Client: The target is acyl carrier protein from Myxococcia: MHTDEQIITLFKEAVKEVDTGTKVGDVTMATELSSLGLDSVMTMEVIGVMEEKLNIRFPDEDLATIKRMGDLAGLVRKLS

The starting binder is a nanobody: EVQLVESGGGLVQAGGSLRLSCVASGISSSLVAMAWYRQPPGNERDWVATIFLPIPSYADSVKGRFTVSRDNAKNTLYLQMNSLEPEDTATYYCWDYKRKIWGQGTLVTVSS

Consultant: Every structure and binding outcome here is a computer prediction, not a measurement.

Client: Numbering each chain sequentially, suppose I51S goes into the binder's CDR2. What happens to binding?

Consultant: It probably weakens. The swap replaces a hydrophobic side chain with a small polar one, but neither version docks reliably, so contacts can't explain the drop.

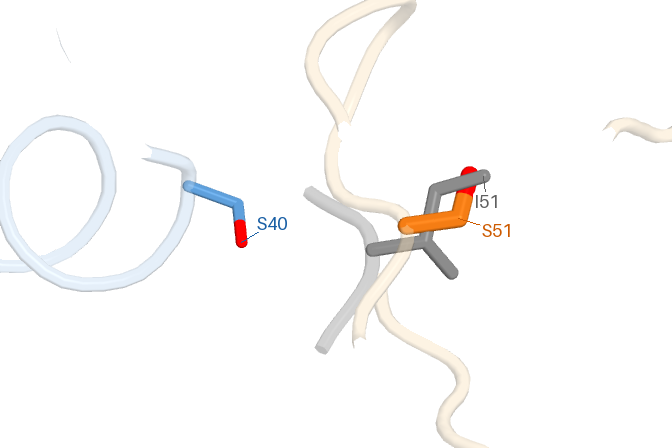
I51S near target S40, with the old side chain in gray, the new in orange and target residues in blue. These views use one predicted model apiece and draw its polar contacts as dashes; the text goes by what most predictions agree on, which may be fewer bonds.

Client: Does I55M, also in CDR2, make it bind better?

Consultant: No, predicted binding stays about the same. Methionine is more flexible than isoleucine, but the placement remains uncertain.

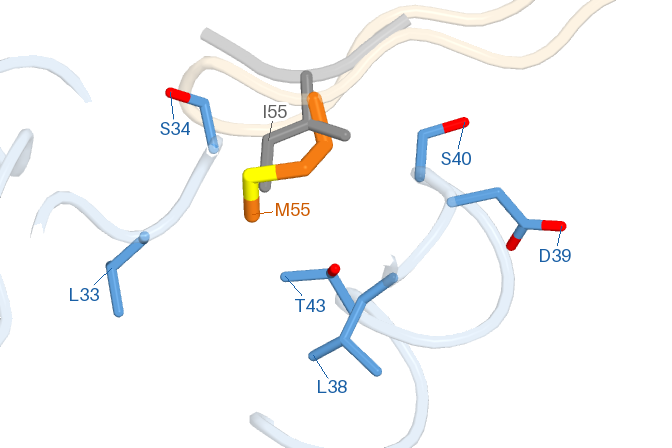
I55M with target residues including S34, S40 and T43.

Client: Would the CDR3 mutant Y97F bind less well than the baseline?

Consultant: No, it's expected to bind about as well. The ring loses its hydroxyl, and there is still no dependable binding mode.

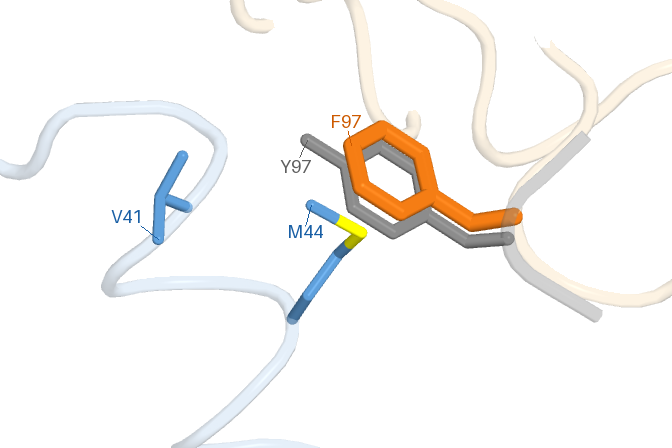
Y97F with target V41 and M44.

Client: Does T50S/P54E/S57Y/Y97F leave binding intact?

Consultant: No, it impairs predicted binding. With three CDR2 swaps, one in CDR3 and no trustworthy pose, I can't single out a cause. The starting sequence remains the baseline.

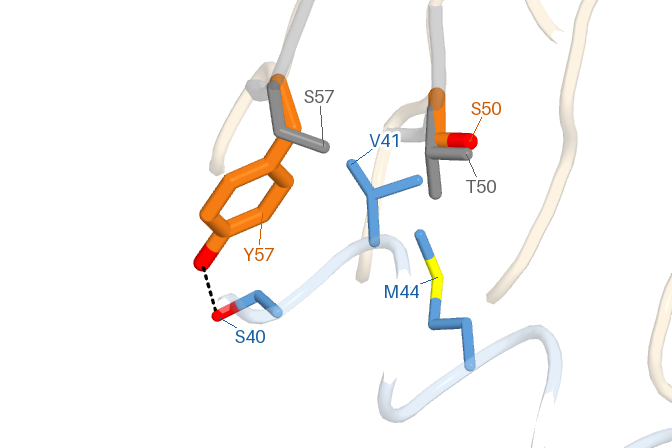
S57Y and T50S with target S40, V41 and M44, the old binder laid onto the new pose.

Client: Any binding benefit from S28T/T50H/I55M/K98R?

Consultant: Yes, a predicted benefit, and this becomes the baseline. A well-defined interface now appears. In CDR2, H50 hydrogen-bonds to target S40 and rests against S40, V41 and M44, while M55 lies along target S34, S40 and T43.

In CDR3, R98 forms salt bridges with target E51 and D60 and hydrogen-bonds to the target's F58 backbone. Arginine's broad charged tip can engage several partners, which may offset the like charge of target R57 beside it. T28 in CDR1 makes no consistent contact. No single swap earns the credit, and I55M alone made little difference.

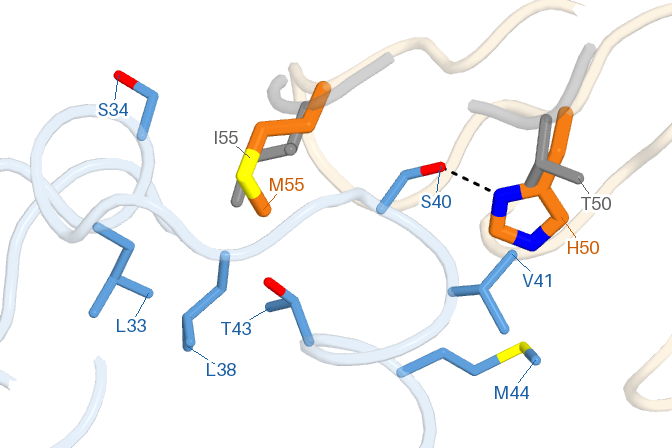
I55M and T50H with target residues including S34, S40, V41, T43 and M44.

Client: Does F52R/L53M/Y97P/R98L weaken or strengthen binding?

Consultant: It weakens it sharply in the prediction, and the pose becomes unreliable. In the baseline, F52 sits against target S40, T43, M44 and I47, L53 meets target L63, and Y97 meets target M44. The mutant puts a charge on a largely hydrophobic patch, removes both aromatic rings and gives up R98's salt bridges. Any of these could contribute.

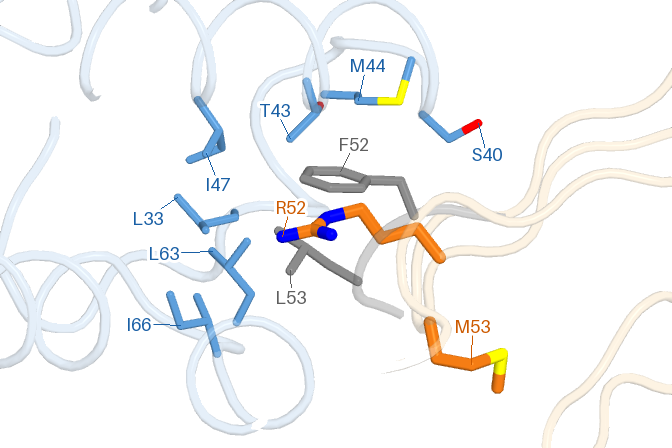
F52R and L53M with target residues including M44, I47 and L63, the mutant laid onto the earlier design's pose.

Client: Suppose we go back to threonine with H50T. What happens?

Consultant: Probably little change. Threonine loses histidine's contact with target M44 but still touches V41, and it hydrogen-bonds to target S40 through backbone. Binder M55 gains a backbone hydrogen bond to S40, and binder S57 reaches target D39, which may compensate. Histidine looks dispensable here, though the baseline keeps it.

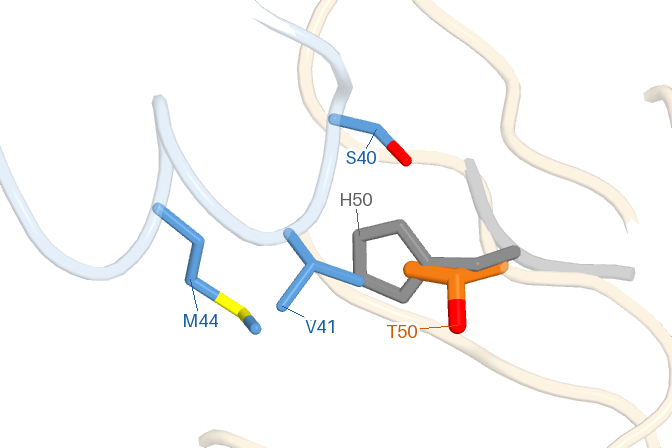
H50T with target S40, V41 and M44.

Client: Does M55S make it bind better?

Consultant: No, predicted binding is far worse, and the docking turns uncertain. Serine is probably too short to cover target S34, S40 and T43 as methionine does. Methionine couldn't establish the interface alone, but it appears to help sustain it.

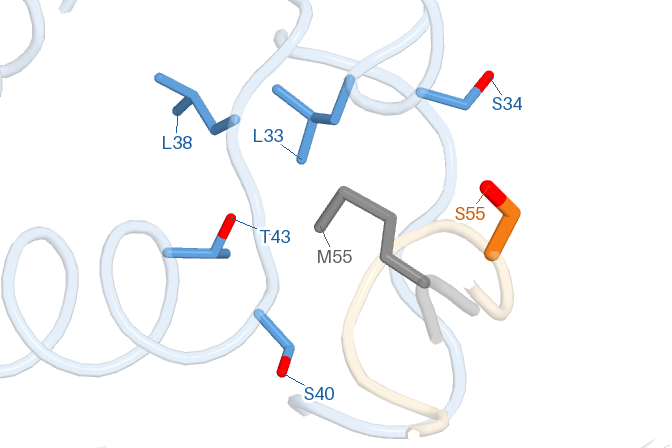
M55S with target residues including S34, S40 and T43.

Client: Would the CDR2 mutant P54D bind less well than the baseline?

Consultant: No, it's predicted to bind far better, so we carry it forward. Proline only grazes target I66, and aspartate has no consistent partner in this model, so direct contacts don't explain the gain. Neighboring M55 does acquire a backbone hydrogen bond to target S40. Perhaps aspartate lets the loop settle more favorably.

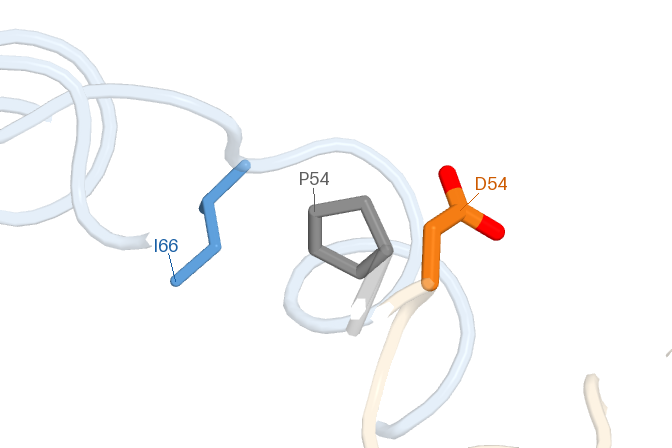
P54D with target I66.

Client: Does F52I, in the same loop, leave binding intact?

Consultant: No, the model shows it badly impaired. Phenylalanine spans target S40, T43, M44, I47 and L63. Isoleucine keeps S40 and M44 and picks up V41, but loses the rest. The pose shifts, bringing binder L53 against target M44 and costing H50 its packing on S40, V41 and M44. Hydrophobicity alone seems insufficient without the ring's reach and flat shape.

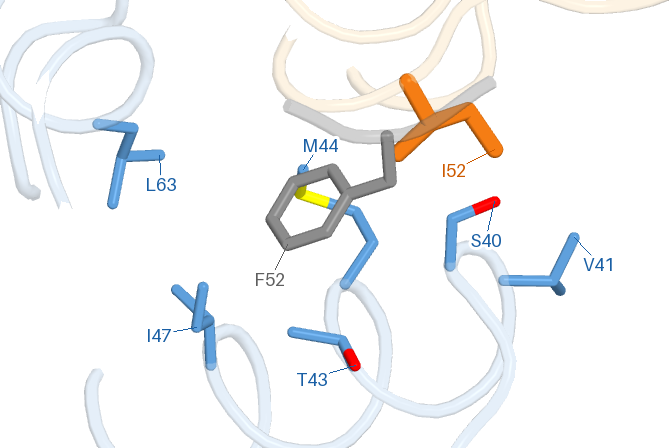
F52I with target S40, V41, T43, M44, I47 and L63.

Client: Any benefit from L53F next door?

Consultant: None. It's a large predicted liability. Leucine nestles against target L63 and I66, whereas with phenylalanine the binder has no convincing placement. The rigid, bulkier ring may not fit that spot.

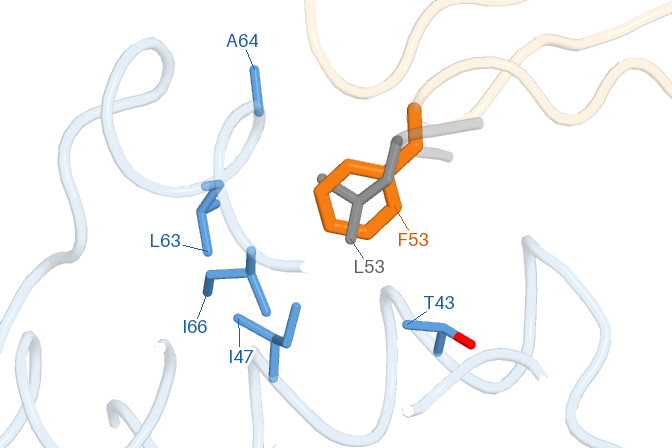
L53F with target residues including L63, A64 and I66.

Client: Does S29G in CDR1 weaken or strengthen binding?

Consultant: Neither; the prediction holds steady. Serine only brushes target D60 and E61, and glycine still skims E61, so there is apparently little to lose. The baseline keeps serine.

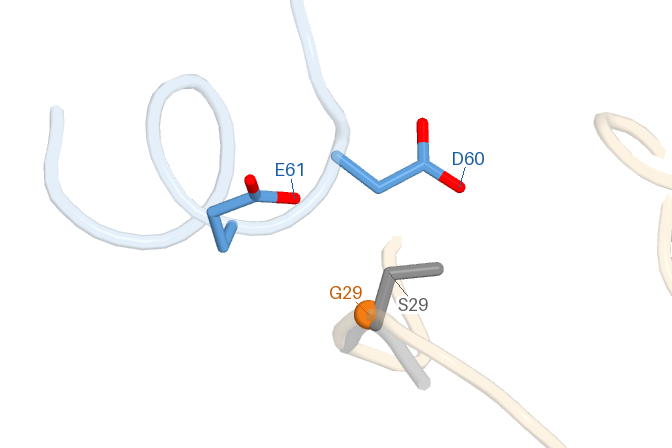
S29G with target D60 and E61.

Client: Suppose we introduce S30P/D54G/M55I/S57D. What happens?

Consultant: Binding probably weakens a great deal, and the modelled pose is no longer dependable. In the baseline, CDR1's S30 lightly touches target D60, E61 and A64. In CDR2, M55 covers target S34, S40 and T43, and S57 hydrogen-bonds to both the side chain and backbone of S40. An aspartate there might disrupt those bonds or repel target D39. The mutant also discards D54, so the blame can't be apportioned.

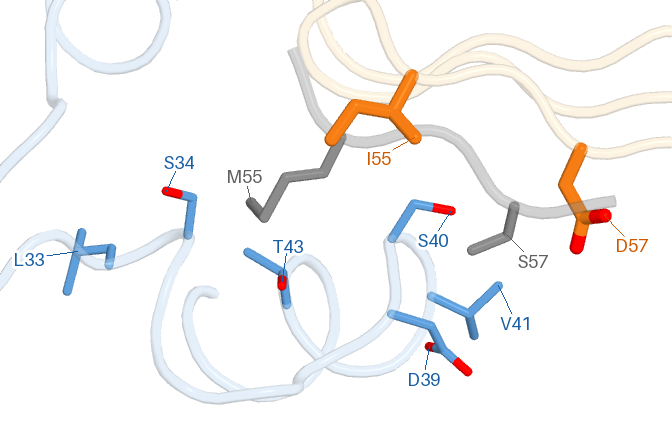
M55I and S57D with target residues including S34, D39, S40 and T43.

Client: Does H50S make it bind better?

Consultant: No, it's predicted to bind far worse. Serine retains a backbone hydrogen bond to target S40 but none of histidine's packing against S40, V41 and M44. Binder S57 also loses a backbone hydrogen bond to S40, although framework W47 now meets target V41. Threonine, tolerated on an earlier baseline, still reached V41, so position 50 may need at least that much bulk.

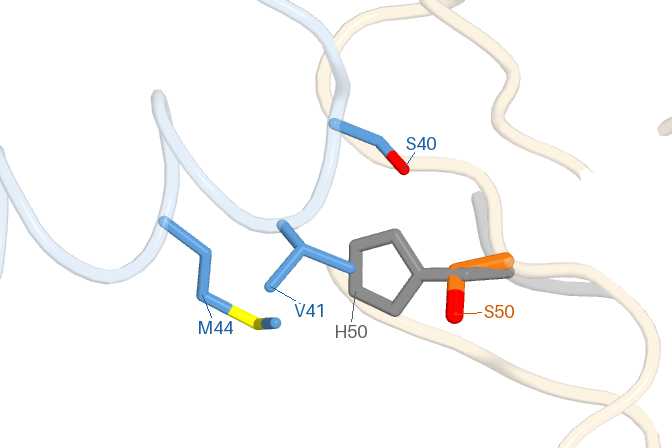
H50S with target S40, V41 and M44.

Client: Would the CDR2 mutant P56I bind less well than the baseline?

Consultant: No, it's expected to bind better, and it becomes the baseline. Both residues make only glancing contact with target S40, and M55 actually loses its backbone hydrogen bond there, so these contacts don't account for the improvement. Freeing the loop from proline's constraint is one possible reason.

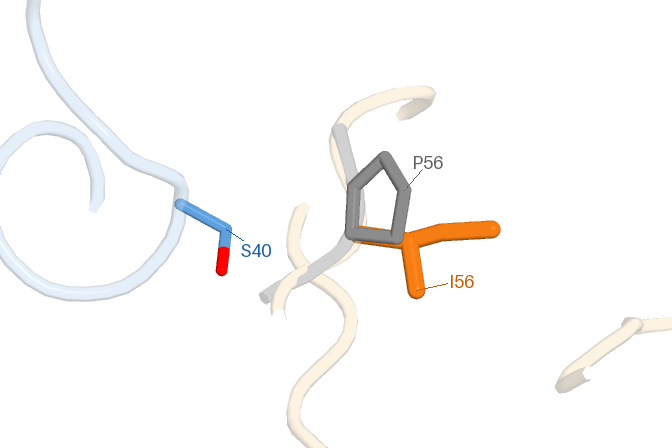
P56I with target S40.

Client: Does A33V in CDR1 leave binding intact?

Consultant: No, predicted binding falls steeply. Both residues touch target M44. H50 even gains a backbone hydrogen bond to target S40, and L53 reaches target A64, so lost contacts aren't the explanation. Valine's branching may crowd M44, which H50, F52 and Y97 also lean against.

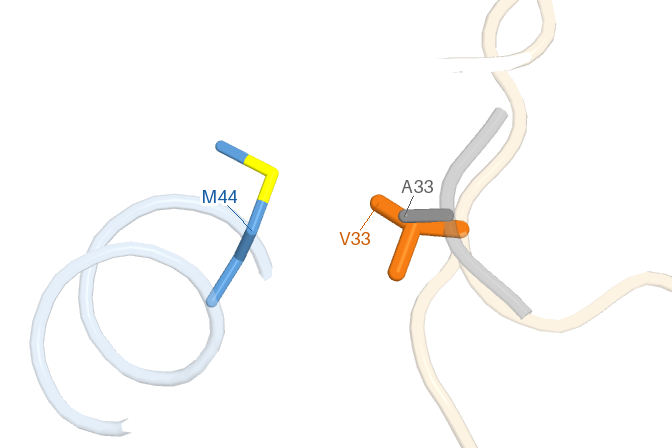
A33V with target M44.

Client: Which design comes out best?

Consultant: The one carrying S28T/T50H/P54D/I55M/P56I/K98R, with a confidently modelled interface and far better predicted binding than the start. Its sequence is: EVQLVESGGGLVQAGGSLRLSCVASGITSSLVAMAWYRQPPGNERDWVAHIFLDMISYADSVKGRFTVSRDNAKNTLYLQMNSLEPEDTATYYCWDYRRKIWGQGTLVTVSS

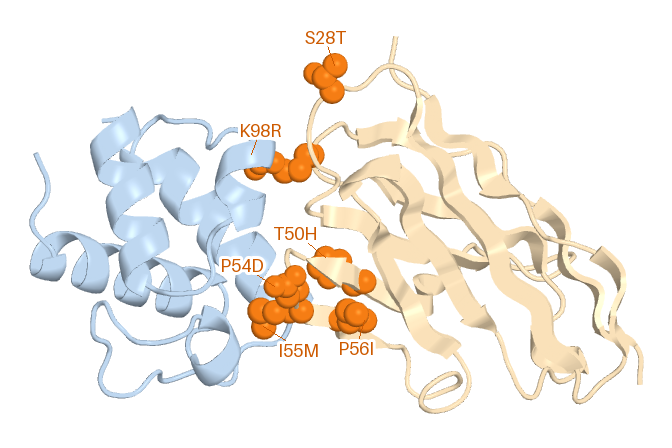
The whole final complex, with the target pale blue, the binder pale orange and side chains that differ from the start as orange spheres.

Client: So what does this target want from a binder?

Consultant: The predictions favor a closely fitted hydrophobic center with polar contacts around it. On the target's helical patch of T43, M44 and I47, they favor aromatic F52, with small A33 and Y97 also against M44. L53 suits target L63 and I66, and binder V32 adds contact with target D60, L63 and A64.

Around target S40, they favor histidine or possibly threonine at binder position 50, a long methionine at 55 and hydrogen bonds from S57. Aspartate at 54 and isoleucine at 56 both do better than proline, and in the final model D54 forms a salt bridge with target K67. The target's acidic residues pair with CDR3's arginines: R98 with E51 and D60, and R99 with D60.

On the binder, the predictions argue against shrinking 50 or 55 to serine, trading the ring at 52 for isoleucine, or adding bulk at 33 or 53.